Fitting a Minibinder to a Calcium-Binding Protein

The site on this calcium-binding protein sets a small nonpolar patch among many acidic side chains. A binder has to cover the patch while offering the surrounding carboxylates something in exchange for the water they lose.

Target sequence: MAKSPQNKEAEYEKMLEEATVDCYGEEEEFLGVLCALEDNLKFPFDAIVLVRPVKIVGVDAKKSSLRAGIVMKARIDGCAKEQSAAVFMVDVADKGSENEKWLEWAKWWGRR

Starting binder, 85 residues: MLSEEEKEKILEEILEFLDELKPEAKNFEDSYSLVLVRRYIRFLKEGKLTKEQLEKLDRQVNKTSEEIKKALKKIVKILFEILNQ

Predicted starting complex, target first:
Amino acid sequence: MAKSPQNKEAEYEKMLEEATVDCYGEEEEFLGVLCALEDNLKFPFDAIVLVRPVKIVGVDAKKSSLRAGIVMKARIDGCAKEQSAAVFMVDVADKGSENEKWLEWAKWWGRR
Amino acid sequence: MLSEEEKEKILEEILEFLDELKPEAKNFEDSYSLVLVRRYIRFLKEGKLTKEQLEKLDRQVNKTSEEIKKALKKIVKILFEILNQ
């Protein structure tokens, strides 16, 4: 059963509260969100960036910022070179997974 | 062996010290590590911190500036001692 938009919003707000406990100000809240993503995403995982299958291998914490948003590290199948991808560009392949939940939460936080 | 009350007091003292250390953060790695330490102290108090998470924190602390690294490494060592009881 798909959740309503209101229930999803409430769940996302609760996830944010948990990620940002004892975080004060925008900078610390952002860092709390990054910490939560690093804790809860299970790398590597399969995704589509634009139309290309990739493996997401991490959060690019140094390239992520309030201004730039959350940036992910991606590796293209058959290519050793690591690339950066804005979180909004990443579609998780395994629908319904915990990775999809956390990535969609990151997109929601970035739209606020 | 430390009682739960003794563990709680030690963790609260560490949290107060982290607040004193915060102004000495000089870069992203310092700020990120300070937030991560507070997060993992909370996880430890809630009984859900893992050894793997604490090992990750230890590696992250190695990336911090010399101004705060010694203090954070001492904190991580104390957290390991509490976790391993």

The binder meets the target mainly through helix 2, whose F28, Y32, V35 and L36 cover target L31, C35 and A61. Around them, binder K22 pairs with target E28, binder R42 with target E18, and binder R39 and K56 with target D39. Every structure and outcome here is computed, with no laboratory measurement behind it. Each mutant is made from, and compared with, the best design so far, called the reference.

Mutant 1. K56R and Q60H alter helix 3, where K56 forms a salt bridge with target D39 and Q60 has no lasting partner. Predicted binding improves, and this mutant becomes the reference. R56 keeps the bridge and also rests against target E38, while H60 touches E38 and hydrogen-bonds to it. Binder Y32 trades target L31 for L34 and bonds to E38 too. Engaging this carboxylate probably explains the gain, though the credit cannot be divided between the swaps.

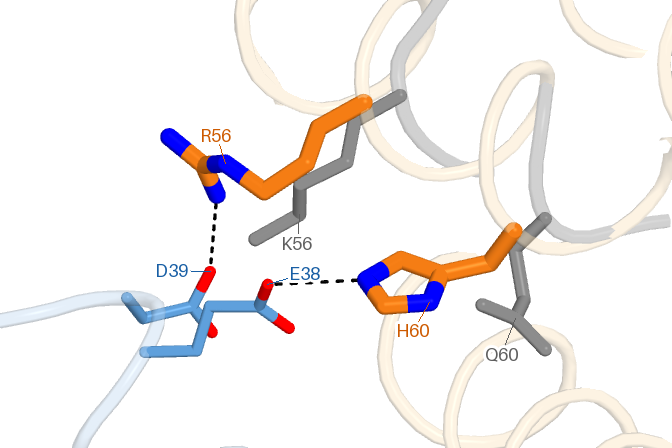
K56R and Q60H beside target E38 and D39, with old side chains gray, new ones orange and target residues blue. In every panel, a dashed line is a polar contact in that particular model; the text follows the consensus of the predictions, so the two can differ.

Mutant 2. F28Y and Y40K change two rings on helix 2: F28 covers target L31, L34 and A61, and Y40 lies against target D39 and hydrogen-bonds to it. The mutant is predicted to bind far less tightly than the reference and is dropped. It has no reliable modelled placement, so a hydroxyl added at a nonpolar patch and a ring lost beside D39 both remain suspects.

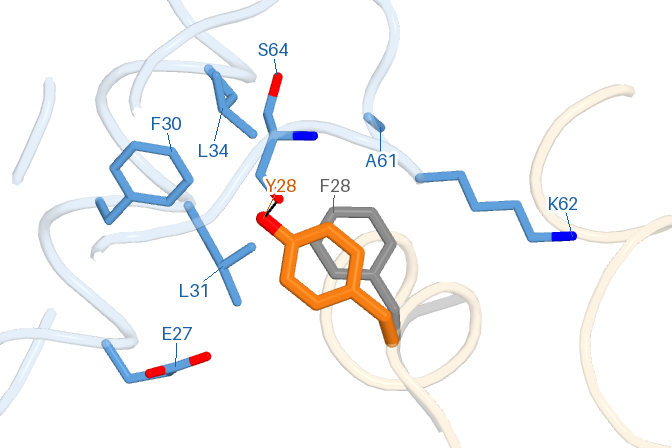
F28Y among target E27, L31, L34 and A61.

Mutant 3. K63E reverses a charge on helix 3, where the lysine makes no consistent contact with the target. The expectation is that binding is unchanged, and the reference stands. The glutamate finds no regular partner either, which probably accounts for the indifference.

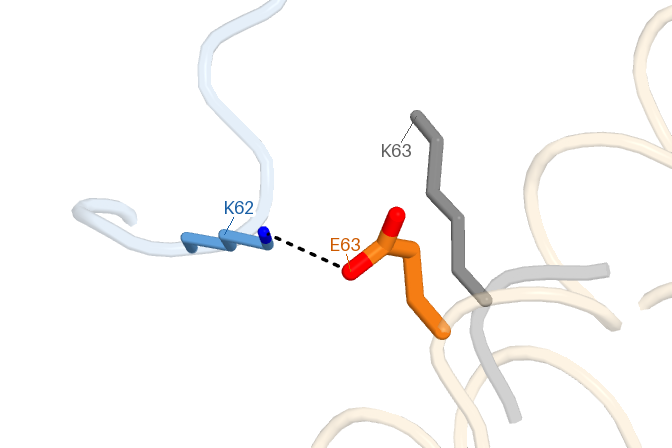
K63E near target K62.

Mutant 4. L36Q replaces the helix 2 leucine resting on target C35, and H60Q removes the helix 3 histidine bonded to target E38. In the prediction this looks like a large step backward, and neither swap is kept. The modelled complex is too uncertain to show which loss matters.

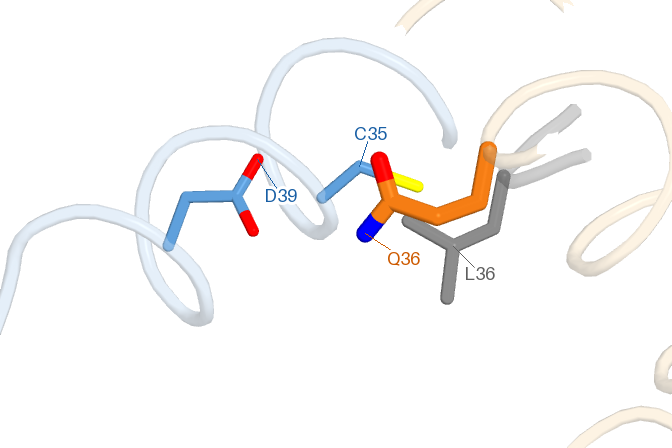
L36Q beside target C35 and D39.

Mutant 5. On helix 2, F28R removes the ring from target L31, L34 and A61, and R38K changes a residue that grazes target D22. The computed effect on binding is essentially nil, so the reference stays. R28 pairs with target E27 and touches S65, K38 bonds to the backbone of target D22, and binder Y32 reaches target A61. Polar contacts may be compensating for the lost packing.

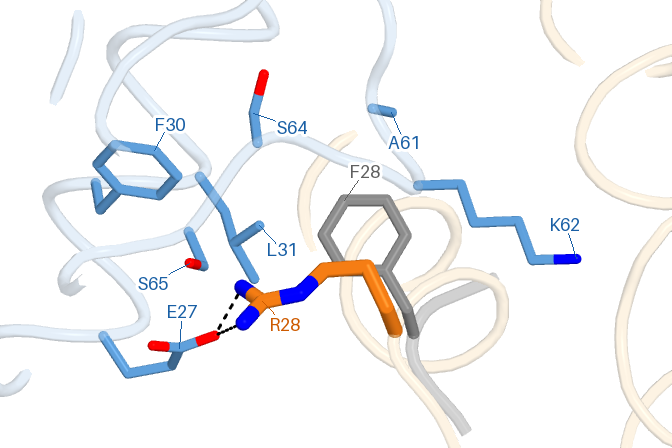
F28R among target E27, L31, A61 and S65.

Mutant 6. K22Q on helix 1 accompanies Y32V, L36A and F43M on helix 2. K22 pairs with target E28, Y32 contacts target L34, C35 and E38, L36 touches target C35, and F43 brushes target E18 and D39. Predicted binding is severely impaired, and the mutant is discarded. No dependable arrangement emerges. Shrinking two central side chains plausibly hollows out the interface, but four simultaneous swaps leave the cause open.

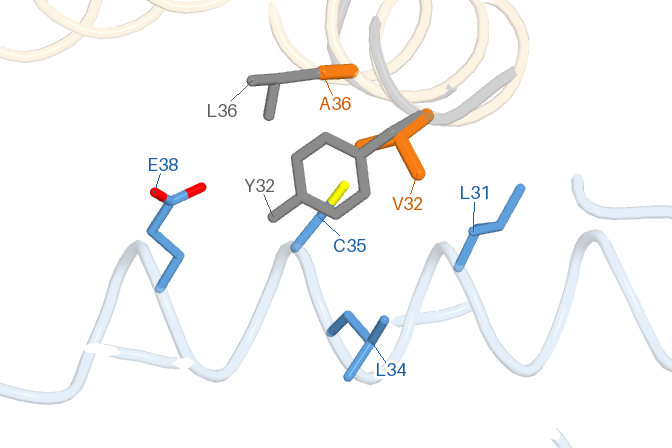
Y32V and L36A, laid onto the reference's pose, beside target L31, L34, C35 and E38.

Mutant 7. F28Q puts an amide in place of the ring on target L31, L34 and A61, while A71G changes a noncontacting position in helix 4. The prediction is that binding strengthens, and both swaps enter the reference. Q28 bonds to the backbone of target S64 and touches S65, while binder Y32 spreads onto target L31 and A61. The tyrosine seems to take over the nonpolar work as glutamine adds a hydrogen bond. G71 makes no contact, though an indirect effect is possible.

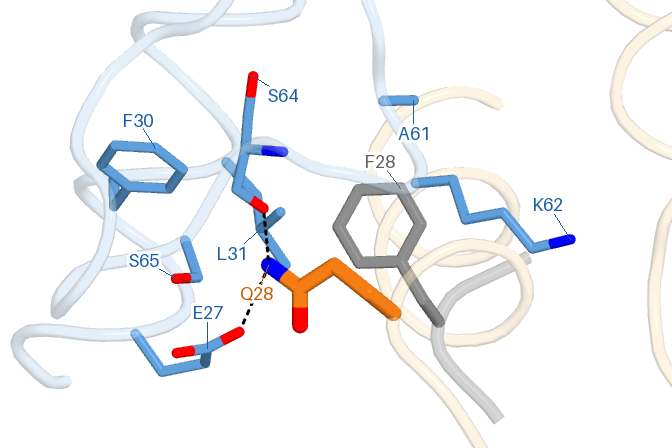
F28Q among target L31, A61, S64 and S65.

Mutant 8. Y32T shortens the residue now touching target L31, L34, C35, E38 and A61, and L36F enlarges its neighbor on target C35. As modelled, the mutant looks like a major setback and is rejected. Its position on the target is unresolved, but threonine is probably too short to span the patch, and a ring one turn away does not rescue it.

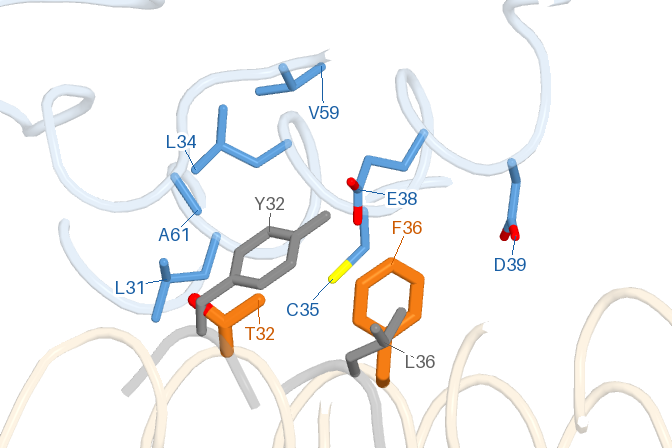
Y32T and L36F facing target L31, L34, C35, E38 and A61.

Mutant 9. The swaps are E4K on helix 1, E29F and S31N on helix 2, and K63E on helix 3. E4 has no partner, E29 skims target A61 and K62, S31 skims target L31, and K63 now sits near the like charge of target K73. The computed effect is better binding, giving a new reference. F29 lies against A61 and K62, and E63 forms a salt bridge with K62, while K4 and N31 add no contacts. Extra packing and better charge matching probably help. K63E alone is neutral in mutant 3, so any benefit from it appears to depend on its surroundings.

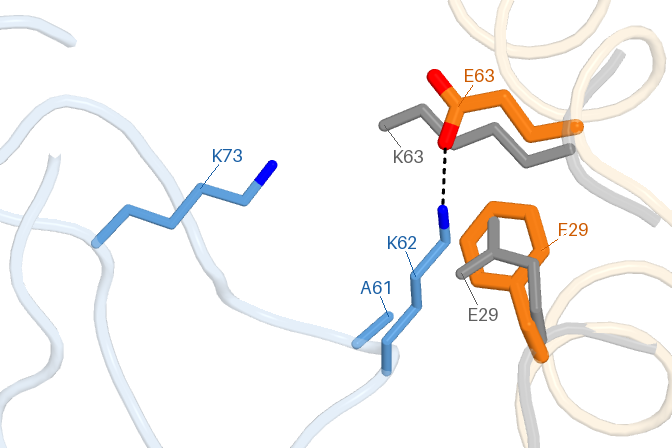
E29F and K63E beside target A61, K62 and K73.

Mutant 10. F29H, V35A, L36Q and F43L all fall on helix 2. F29 covers target A61 and K62, V35 meets target L31, L36 meets target C35, and F43 lightly touches target E18 and D39. Modelled binding is greatly impaired, and the reference is retained. The first three positions keep their partners, and Q36 even bonds to target E38, but the salt bridges from binder K48 to target E18 and binder E63 to target K62 disappear. These losses and a smaller nonpolar surface may outweigh the added bond.

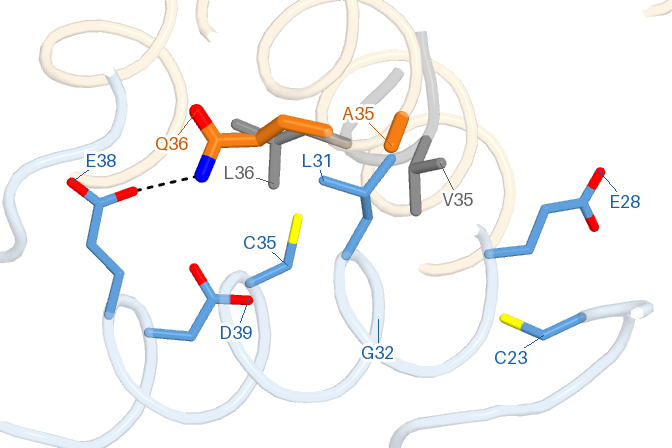
V35A and L36Q facing target L31, C35 and E38.

Mutant 11. K51E reverses the charge of a helix 3 residue with no persistent target contact. The mutant is predicted to bind more tightly than the reference and replaces it. E51 has no partner either, so the contacts do not explain the gain.

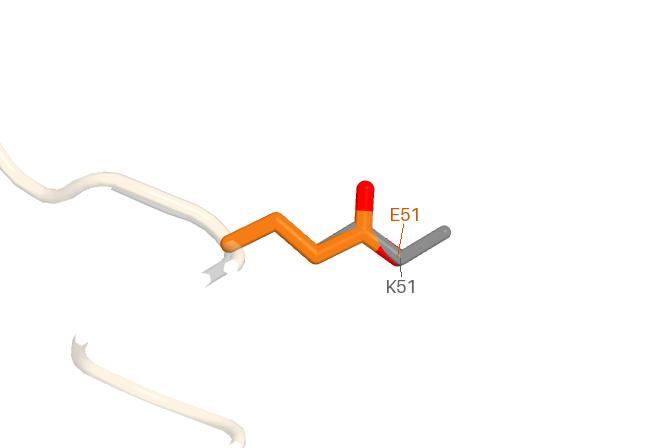
K51E, with no target residue close enough to draw.

Mutant 12. Y32M and Y40F replace two helix 2 tyrosines. Y32 covers the nonpolar patch and bonds to target E38, and Y40 bonds to target D39. Binding is expected to weaken sharply, so both tyrosines stay. M32 and F40 still lie against the target, but both hydrogen bonds vanish, as do position 32's contact with target L31 and binder E63's salt bridge. Packing alone appears a poor substitute for hydroxyls that satisfy carboxylates, although neither swap is tested separately.

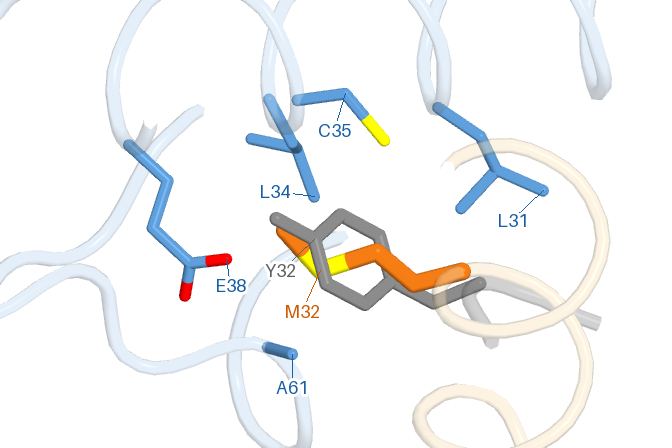
Y32M among target L31, L34, C35, E38 and A61.

Mutant 13. N31H and R42H alter helix 2, where N31 grazes target L31, and R42 pairs with target E18 and leans on V21. The prediction makes this look like a large step backward, and it is set aside. H31 remains marginal. H42 bonds to target D22 in place of the arginine's partners, and binder K48 also loses E18. Histidine, shorter and mostly neutral, probably cannot hold this acidic edge.

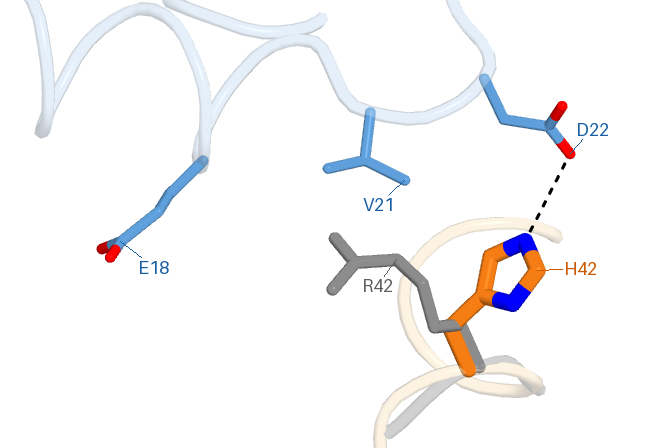
R42H beside target E18, V21 and D22.

Mutant 14. L34I and L36R on helix 2 come with Q53N on helix 3 and F80E on helix 4. L36 touches target C35 and Q53 bonds to target D39, while the other two have no partners. The computed effect is improved binding, and all four swaps join the reference. R36 keeps the C35 contact and bridges to both E38 and D39 of the target. Binder Q28 and Y32 gain bonds to the target backbone, although binder N53, R56 and H60 give up some contact with those acids. Arginine is the likeliest contributor, since its hydrocarbon stem can pack like leucine while its tip reaches the carboxylates.

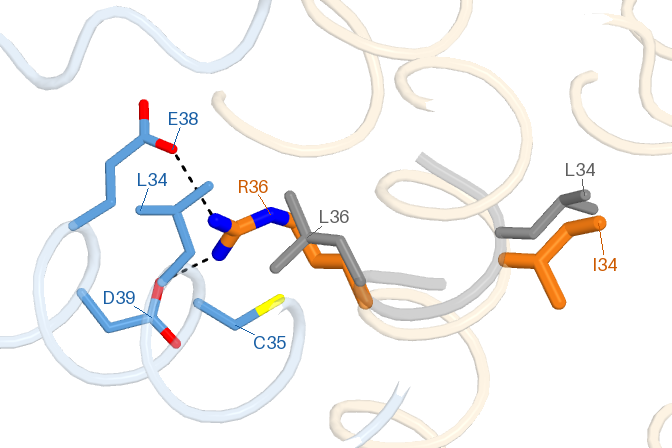
L36R and L34I, shown with target L34, C35, E38 and D39.

Mutant 15. L44A trims a helix 2 residue that does not engage the target. Predicted binding is unchanged, and the swap is not adopted. Alanine makes no contact either, suggesting that the interface does not rely on bulk here.

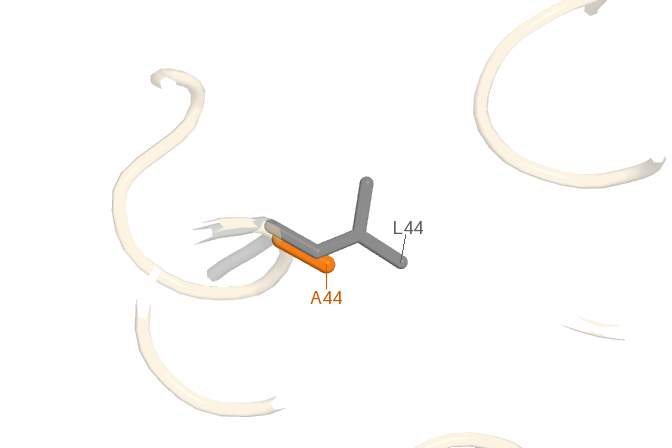
L44A, with no target residue near enough to show.

Mutant 16. I41V removes one carbon from another helix 2 residue lacking a target partner. The mutant is predicted to bind about as tightly as the reference, which stays. Valine likewise has no partner and probably preserves the local structure.

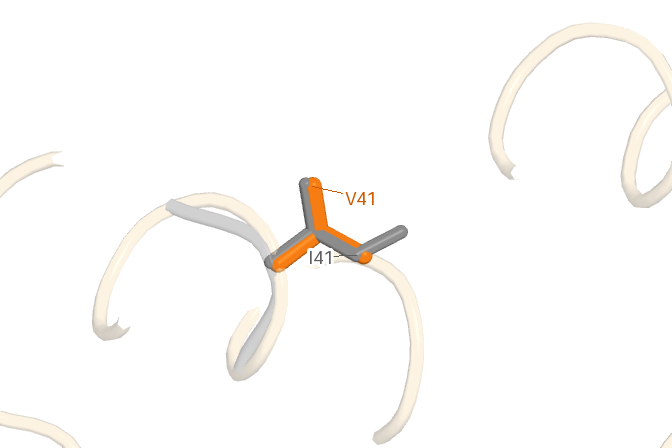
I41V, with no target residue within drawing range.

Mutant 17. Y32N replaces the tyrosine spanning the nonpolar patch, and R36Y the arginine on target C35, E38 and D39. The prediction is that binding weakens greatly, and neither swap is kept. N32 touches only target L31, while Y36 contacts C35 and bonds to E38 but cannot form salt bridges. New hydrogen bonds elsewhere apparently fail to make up for the lost coverage and charge.

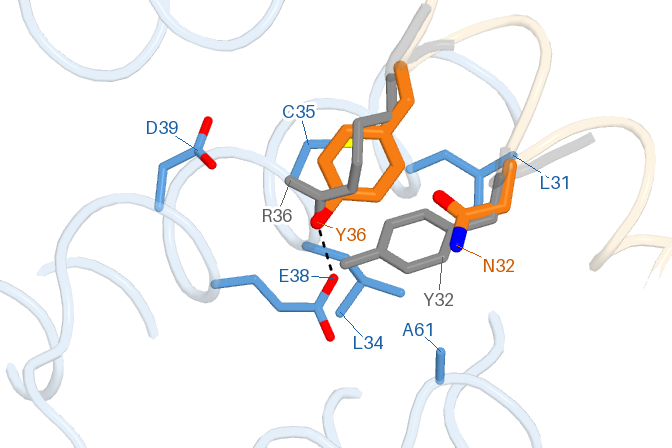
Y32N and R36Y facing target L31, L34, C35, E38, D39 and A61.

The best design is mutant 14, predicted to bind far better than the start. It carries E4K, F28Q, E29F, S31N, L34I, L36R, K51E, Q53N, K56R, Q60H, K63E, A71G and F80E.

Final sequence: MLSKEEKEKILEEILEFLDELKPEAKNQFDNYSIVRVRRYIRFLKEGKLTEENLERLDRHVNETSEEIKKGLKKIVKILEEILNQ

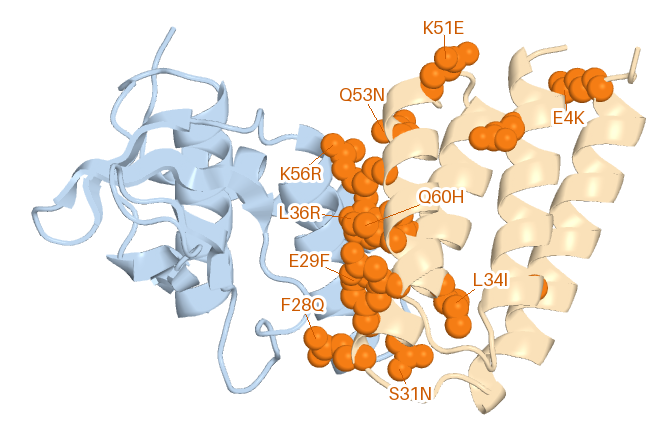
The final complex, with the target pale blue, the binder pale orange and side chains that differ from the start as orange spheres.

The predictions favor a binder with a compact nonpolar center on helix 2: tyrosine at 32 to span target L31, L34, C35 and A61 and bond to E38, valine at 35 on target L31, and phenylalanine at 29 over target A61 and K62. Binder position 28 needs no ring, and a glutamine there can bond to the target backbone.

Around that center, they favor cations and hydrogen-bond donors facing the acids. Binder R36, R39, Y40, R56 and H60 surround target E38 and D39, binder R42 and K48 hold target E18, and binder K22 and R38 meet target E28. Where the target turns basic, at K62, binder E63 supplies the opposite charge.

The predictions disfavor replacing binder Y32, Y40 or R42, and putting anything tried other than leucine or arginine at 36. Every such mutant fares far worse, though each carries more than one swap, so the warning is firmest for Y32, where four different replacements agree.